User: The target is a bacterial putative stress protein, General stress protein 26.

Target sequence: MEEKVKNFILELMGEHNIMTLATIREDGYPQATTVAYANDGLTIYAVVSPDSQKVHNIKKCNKVSLTIDRDYEDWNQIKGLSMGAIAEIVTDPDEFERAIAILENKFPQIASMSWHPTAETVALLKITPKVISVLNYALGFGHTDLIEV

Starting minibinder: SRRRRFVLMLLRIFLKMRERGFTIGQALAFFMIMFDLEPGTRSYRDVVGYLDLAKRDGDEAIEEVVRAN

The predicted pose of the binder on its target:
């Protein structure tokens, strides 16, 4: 991956707080939901409700897709990404603690609540990108980069 | 259960938010966005039930639920 494109992706991930995450239901229909996230490099972490449909979907099929974007009034400033990725539930205690720290750094409003999550209270998603499509219209209307990770 | 522990975590956060002046509605919105409290789940129904209890009987009713668990 070209370093300039990687840096743009990382900046984009840092500028947004929520993503649309698509998971595959057992019956084959996609389920799209809005989920708060943080990232460590290209790896995305999200806390989700342990009884959510998306947790069930991921346990049956770990292939997911997501978008990080927003509405733009100035179409020459459109930027965003979509990706195909692999989702997993984090069970390793050290990774869980590191991911929680990353989420707390991005969302100090959560940190201020002293919420003390454990793998026994929340489901922590780890999302690893495989293909990223990046829109960056500041480089030209319609400019798109497609990256295999 | 994992679901019950998740709900109890949210109720502890609820009480802290209330101490800081957040409304019950603001707490629910925070849970939906930041903790993926998804309408249609048992967790969502349980949390809303407790928030209704807080509306009716005050935050002290939630304090009792948290203390008892």
């Amino acid at each position: 991956m070209e370093e300039k494109v990687k840096n743009f992706i990382l900046e984009l991930m840092g500028e947004h707080n929520i993503m649309t995450l698509a998971t595959i239901r057992e019956d084959g229909y996609p389920q799209a939901t809005t989920v708060a996230y943080a990232n460590d490099g290209l790896t995305i972490y999200a806390v989700v409700s342990p009884d959510s449909q998306k947790v069930h979907n991921i346990k049956k099929c770990n292939k997911v897709s997501l978008t990080i974007d927003r509405d733009y009034e100035d179409w020459n400033q459109i930027k965003g990404l979509s990706m195909g990725a692999i989702a997993e539930i984090v069970t390793d205690p050290d990774e869980f603690e590191r991911a929680i720290a990353i989420l707390e750094n991005k969302f100090p409003q959560i940190a201020s609540m002293s919420w003390h999550p454990t793998a026994e209270t929340v489901a922590l998603l780890k999302i690893t990108p495989k293909v990223i499509s990046v829109l960056n219209y500041a480089l030209g209307f319609g400019h798109t980069d497609l990256i295999e990770v | 259960s994992r679901r019950r522990r998740f709900v109890l975590m949210l109720l502890r956060i609820f009480l802290k938010m209330r101490e800081r002046g957040f409304t019950i509605g603001q707490a629910l919105a925070f849970f939906m966005i930041m903790f993926d409290l998804e309408p249609g789940t048992r967790s969502y129904r349980d949390v809303v039930g407790y928030l209704d209890l807080a509306k009716r009987d005050g935050d002290e009713a939630i304090e009792e639920v948290v203390r008892a668990n």

Model: All structures and binding effects here are computed, not measured.

User: The binder's loop residue D36 touches the target's V48, hydrogen-bonds to its S49 backbone and forms a salt bridge with its K54. Would swapping to D36G improve predicted binding?

Model: Yes, an improvement. The salt bridge goes, but binder F30 reaches target M113, and binder I33 gains contact with target T34 and a backbone hydrogen bond to target A36. Glycine may let the neighbouring backbone settle closer. This mutant becomes the parent.

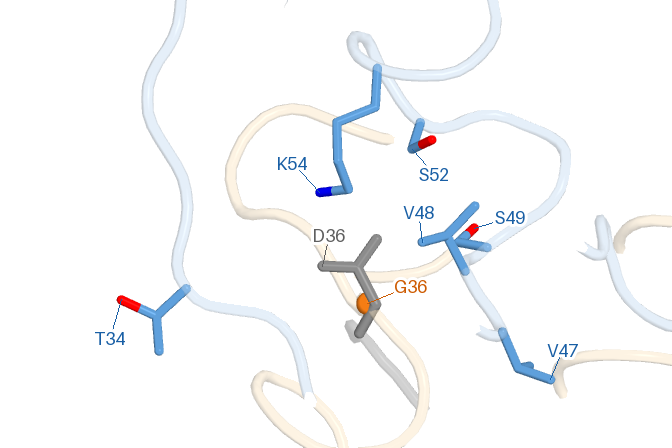
D36G near target V48, S49 and K54, with the old side chain gray, the new orange and target residues blue. Each close-up shows one of several predicted models, with close polar atoms joined by dashes; a bond that most other predictions lack is treated as absent in the text.

User: In the binder's first helix, R5 forms a salt bridge with target E120, and R20 hydrogen-bonds to target S112. Is R5E with R20Q deleterious?

Model: No, it is predicted to be neutral. E5 keeps only a contact with target T121, and Q20 merely grazes the target, so those polar bonds seem dispensable. The parent stays.

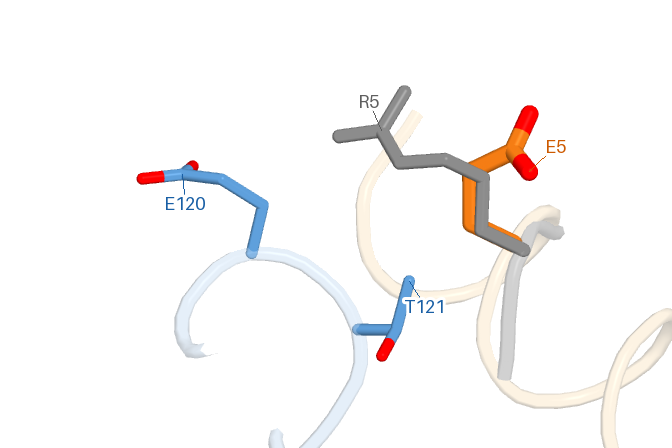
R5E beside target E120 and T121.

User: In that helix, R2 lies against target P50 and E120, and I13 against target M113 and W115. Is R2Q with I13V neutral?

Model: No, it is predicted to be beneficial. Both keep their contacts, with Q2 still hydrogen-bonding to the target backbone at A119 and V122. Q2 also reaches target T121, and binder R3 meets target D51. The smaller side chains may fit more snugly, though neither can be credited alone. This is the new parent.

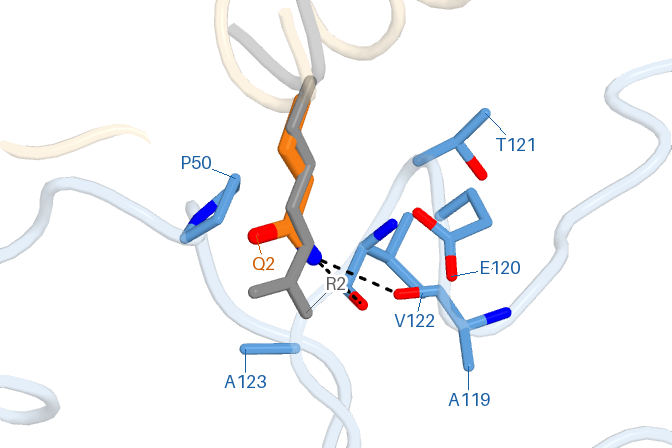
R2Q with target P50 and A119 through A123.

User: Binder M9 rests on target W115 and V122, while S43, in the third helix, hydrogen-bonds to target D51. Would M9S with S43K hold on more firmly?

Model: No, far less firmly in the prediction, and no reliable bound arrangement emerges. Lost hydrophobic packing, a disrupted D51 bond or both could be responsible.

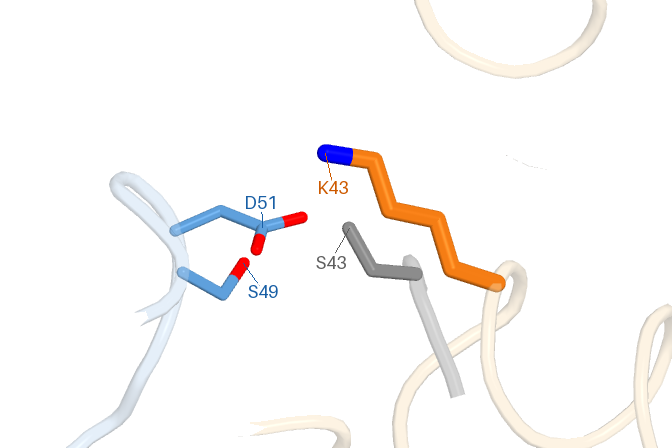
S43K near target S49 and D51.

User: Binder R20 bonds to target S112, and loop residue L37 brushes target S49. Where does R20L with L37T stand?

Model: Behind the parent in predicted binding. L20 has no lasting contact, and T37 still only brushes S49. Binder F30 loses target Q109, while binder E38 gains a bond to the target's K54 backbone. R20Q shed the S112 bonds without evident cost, so the cause is unclear.

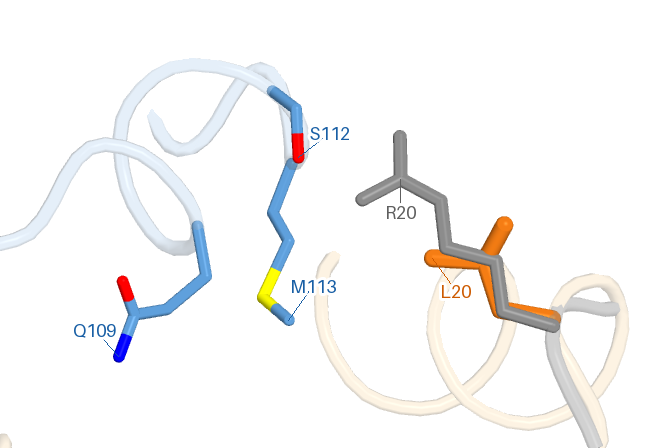
R20L near target Q109, S112 and M113.

User: The parent's G36 shares a backbone hydrogen bond with target S49. Does G36L enhance binding?

Model: No, it greatly reduces predicted binding, leaving no dependable placement. A bulky, nonpolar side chain probably fits poorly in a spot that accommodates glycine or aspartate.

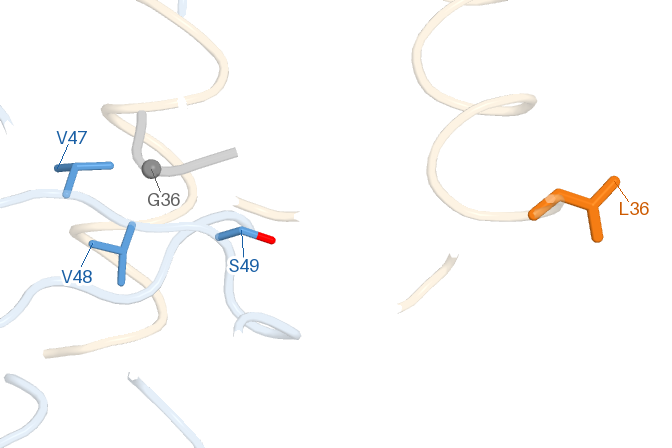
G36L laid onto the parent's pose beside target V47, V48 and S49.

User: Binder A27, in the second helix, makes no steady target contact, and R42, in the third, bonds through its backbone to target D51. Would switching to A27V with R42E help?

Model: No, it is a predicted lateral move. V27 also lacks steady contact and E42 keeps the bond, which likely explains the tolerance, although binder R5 loses its bond to the target's E120 backbone.

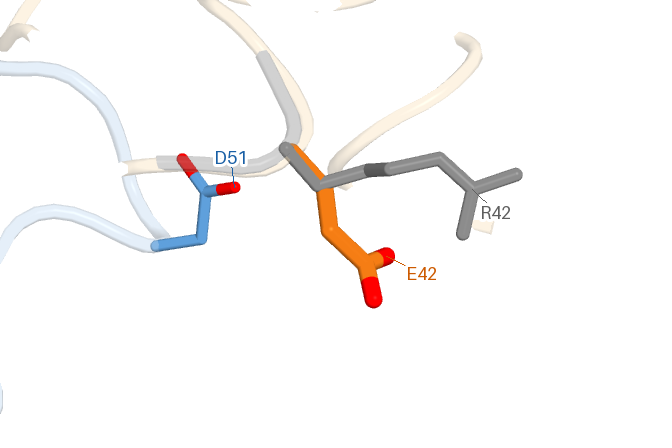
R42E beside target D51.

User: A29, in the binder's second helix, has no consistent contact with the target. Is A29P deleterious?

Model: No, it is predicted to be advantageous. P29 has no consistent contact either, so contacts don't explain the gain. Proline might subtly reshape the helix, but that is speculation. The change joins the parent.

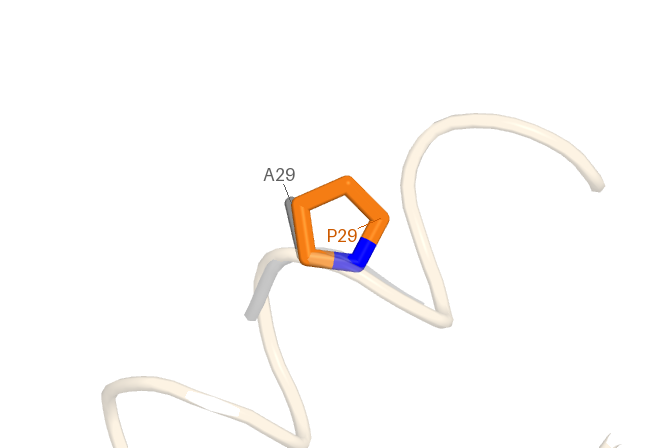
A29P, with no target residue close enough to draw.

User: Is R42E alone neutral, given the backbone bond from binder R42 to target D51?

Model: Yes, neutral by prediction. The bond survives the charge reversal, presumably because it needs no particular side chain. The parent keeps arginine.

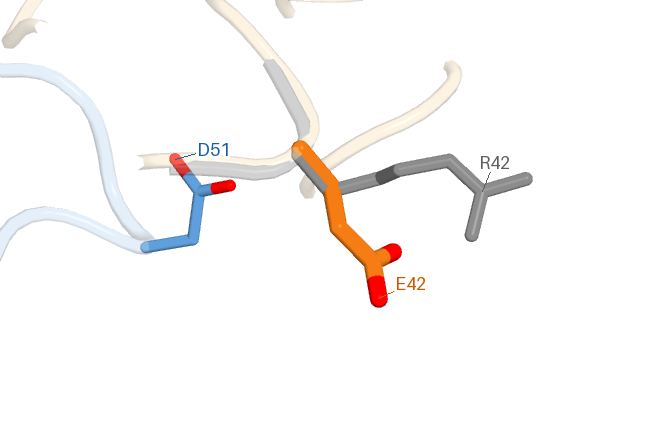
R42E next to target D51.

User: M34, in the binder's second helix, nestles against target A36, F107 and I110. Would M34E grip more firmly?

Model: No, the modelled grip is much weaker. E34 keeps only I110, and binder I33 loses its backbone bond to target A36. A charged carboxylate probably suits this hydrophobic patch poorly.

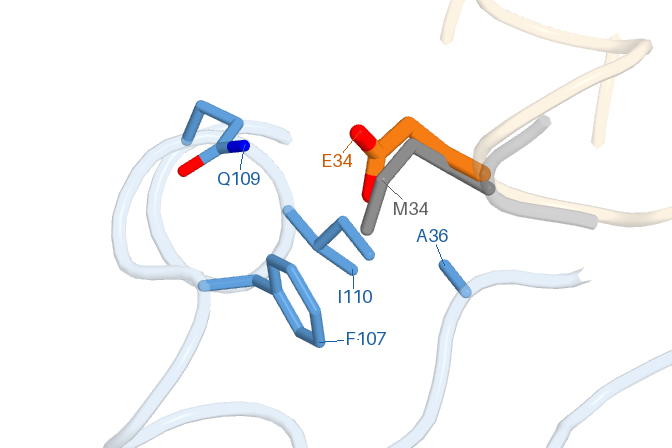
M34E among target A36, F107, Q109 and I110.

User: With binder M34 on that patch and L37 skimming target S49, where does M34D with L37N stand?

Model: Far behind the parent, with no trustworthy pose predicted. That fits the patch disfavoring acids, though L37N may contribute.

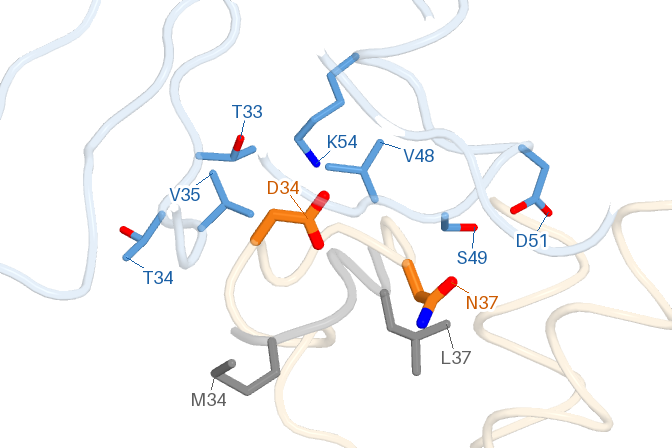
M34D and L37N laid onto the parent's pose near target T34, V48, S49 and K54.

User: K16, in the binder's first helix, leans on target M113. Does K16L enhance binding?

Model: No, it reduces predicted binding. L16 still touches M113, and binder F30 gains target I110, but binder M9 loses target P117. Branched leucine may shift the helix, though these contacts offer no clear explanation.

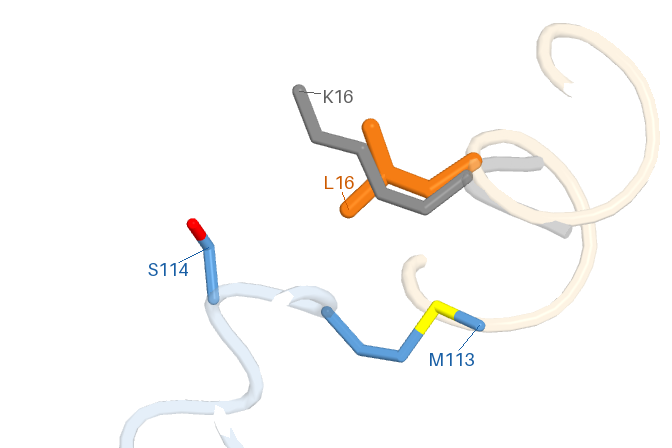
K16L beside target M113 and S114.

User: Binder R5 pairs with target E120. The binder's loop residue E38 hydrogen-bonds to target Q31 and the Q53 backbone, and forms a salt bridge with target K54. Would R5E with E38A be an improvement?

Model: No, a large predicted setback. E5 retains only target T121, A38 just grazes target S52, and binder I33 loses target T34. Since R5E is tolerated in the earlier pair, losing E38's polar network is the likelier cause.

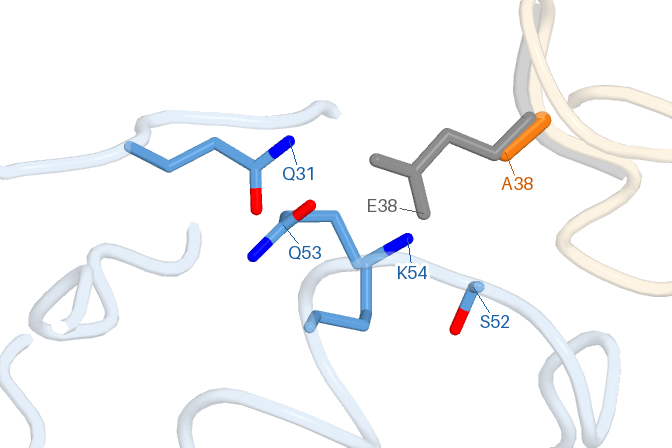
E38A with target Q31, S52, Q53 and K54.

User: Binder S43 bonds to target D51 through both backbone and side chain. Is S43E deleterious?

Model: Yes, strongly so in the prediction. E43 bonds to target S49 instead and puts its negative charge beside D51, while binder Q2, R3 and M9 each lose a contact. Repulsion may matter, but the mutant carrying S43K also suffers, so serine's small size and hydroxyl may be what counts.

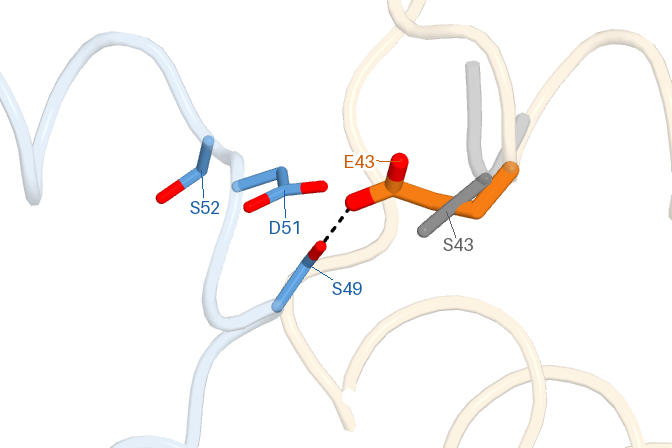
S43E with target S49, D51 and S52.

User: Binder E38 engages target Q31, S52, Q53 and K54. Is E38R neutral?

Model: No, it is predicted to be highly detrimental. R38 trades that network for a contact with target T33 and brings positive charge near K54. Binder F22 gains target M113, but binder R20 and I33 lose interactions. Together with the E38A mutant, this suggests the site favors an acid.

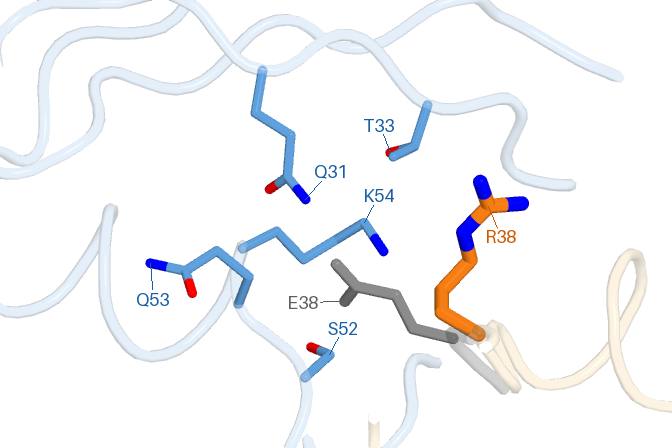
E38R with target Q31, T33, Q53 and K54.

User: Binder G36 bonds to the target's S49 backbone. Would restoring aspartate with G36D give a firmer hold?

Model: No, the predicted hold is about as firm. The salt bridge to target K54 returns, and binder F22 and F30 reach target M113. However, binder I33 loses target T34 and A36, and binder M34 trades target A36 for Q109. These effects may cancel, so glycine's earlier advantage seems to depend on the surrounding sequence. The parent keeps G36.

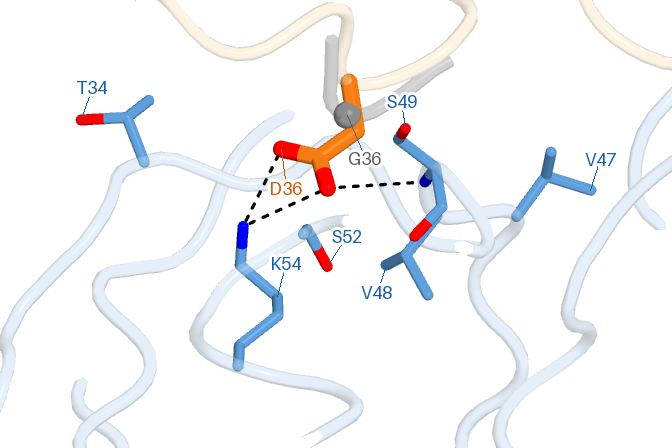
G36D near target T34, V48, S49 and K54.

User: F30, in the binder's second helix, rests against target Q109. Where does F30H stand?

Model: Behind the parent, by prediction. H30 makes no stable contact, and binder M9 loses target P117. The smaller, more polar ring probably packs less well.

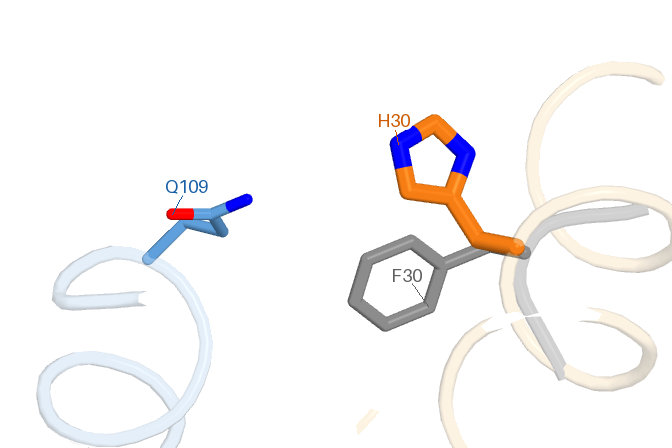
F30H near target Q109.

User: Which design is best overall?

Model: The one carrying R2Q, I13V, A29P and D36G. It is predicted to bind far better than the starting design, with a confidently modelled interface.

Final sequence: SQRRRFVLMLLRVFLKMRERGFTIGQALPFFMIMFGLEPGTRSYRDVVGYLDLAKRDGDEAIEEVVRAN

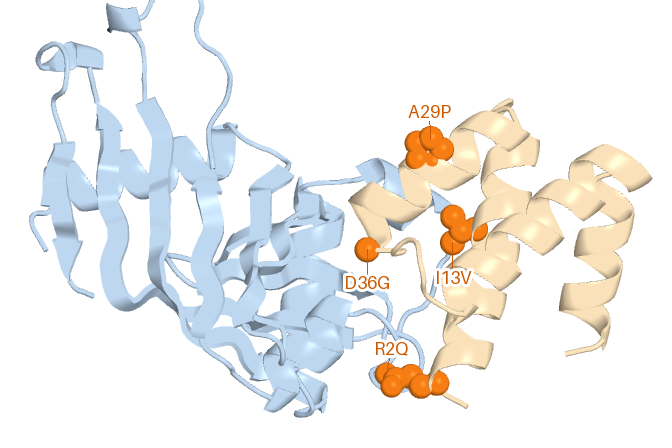
The final complex, with the target pale blue, the binder pale orange and changed side chains as orange spheres.

User: What does this target want from a binder?

Model: The predictions favor hydrophobic packing alongside a few precise polar contacts. Binder M34 covers target A36, F107 and I110, with F30 against target Q109. Binder F6, M9, V13, M17 and F35 cover a surface including target P50, M113, W115 and V122, though their individual contributions are not isolated.

On the polar side, they favor glutamate at binder position 38 for target Q31, Q53 and K54, and serine at 43 for target D51. Position 36 suits glycine or aspartate. The pair Q2 and V13 is favored, as are P29 and lysine over leucine at 16, for less certain reasons. Binder position 42 tolerates a charge reversal, and 5 and 27 appear permissive.

The predictions argue against acids at binder positions 34 and 43, leucine at 36, histidine at 30, and removing or reversing the charge at 38.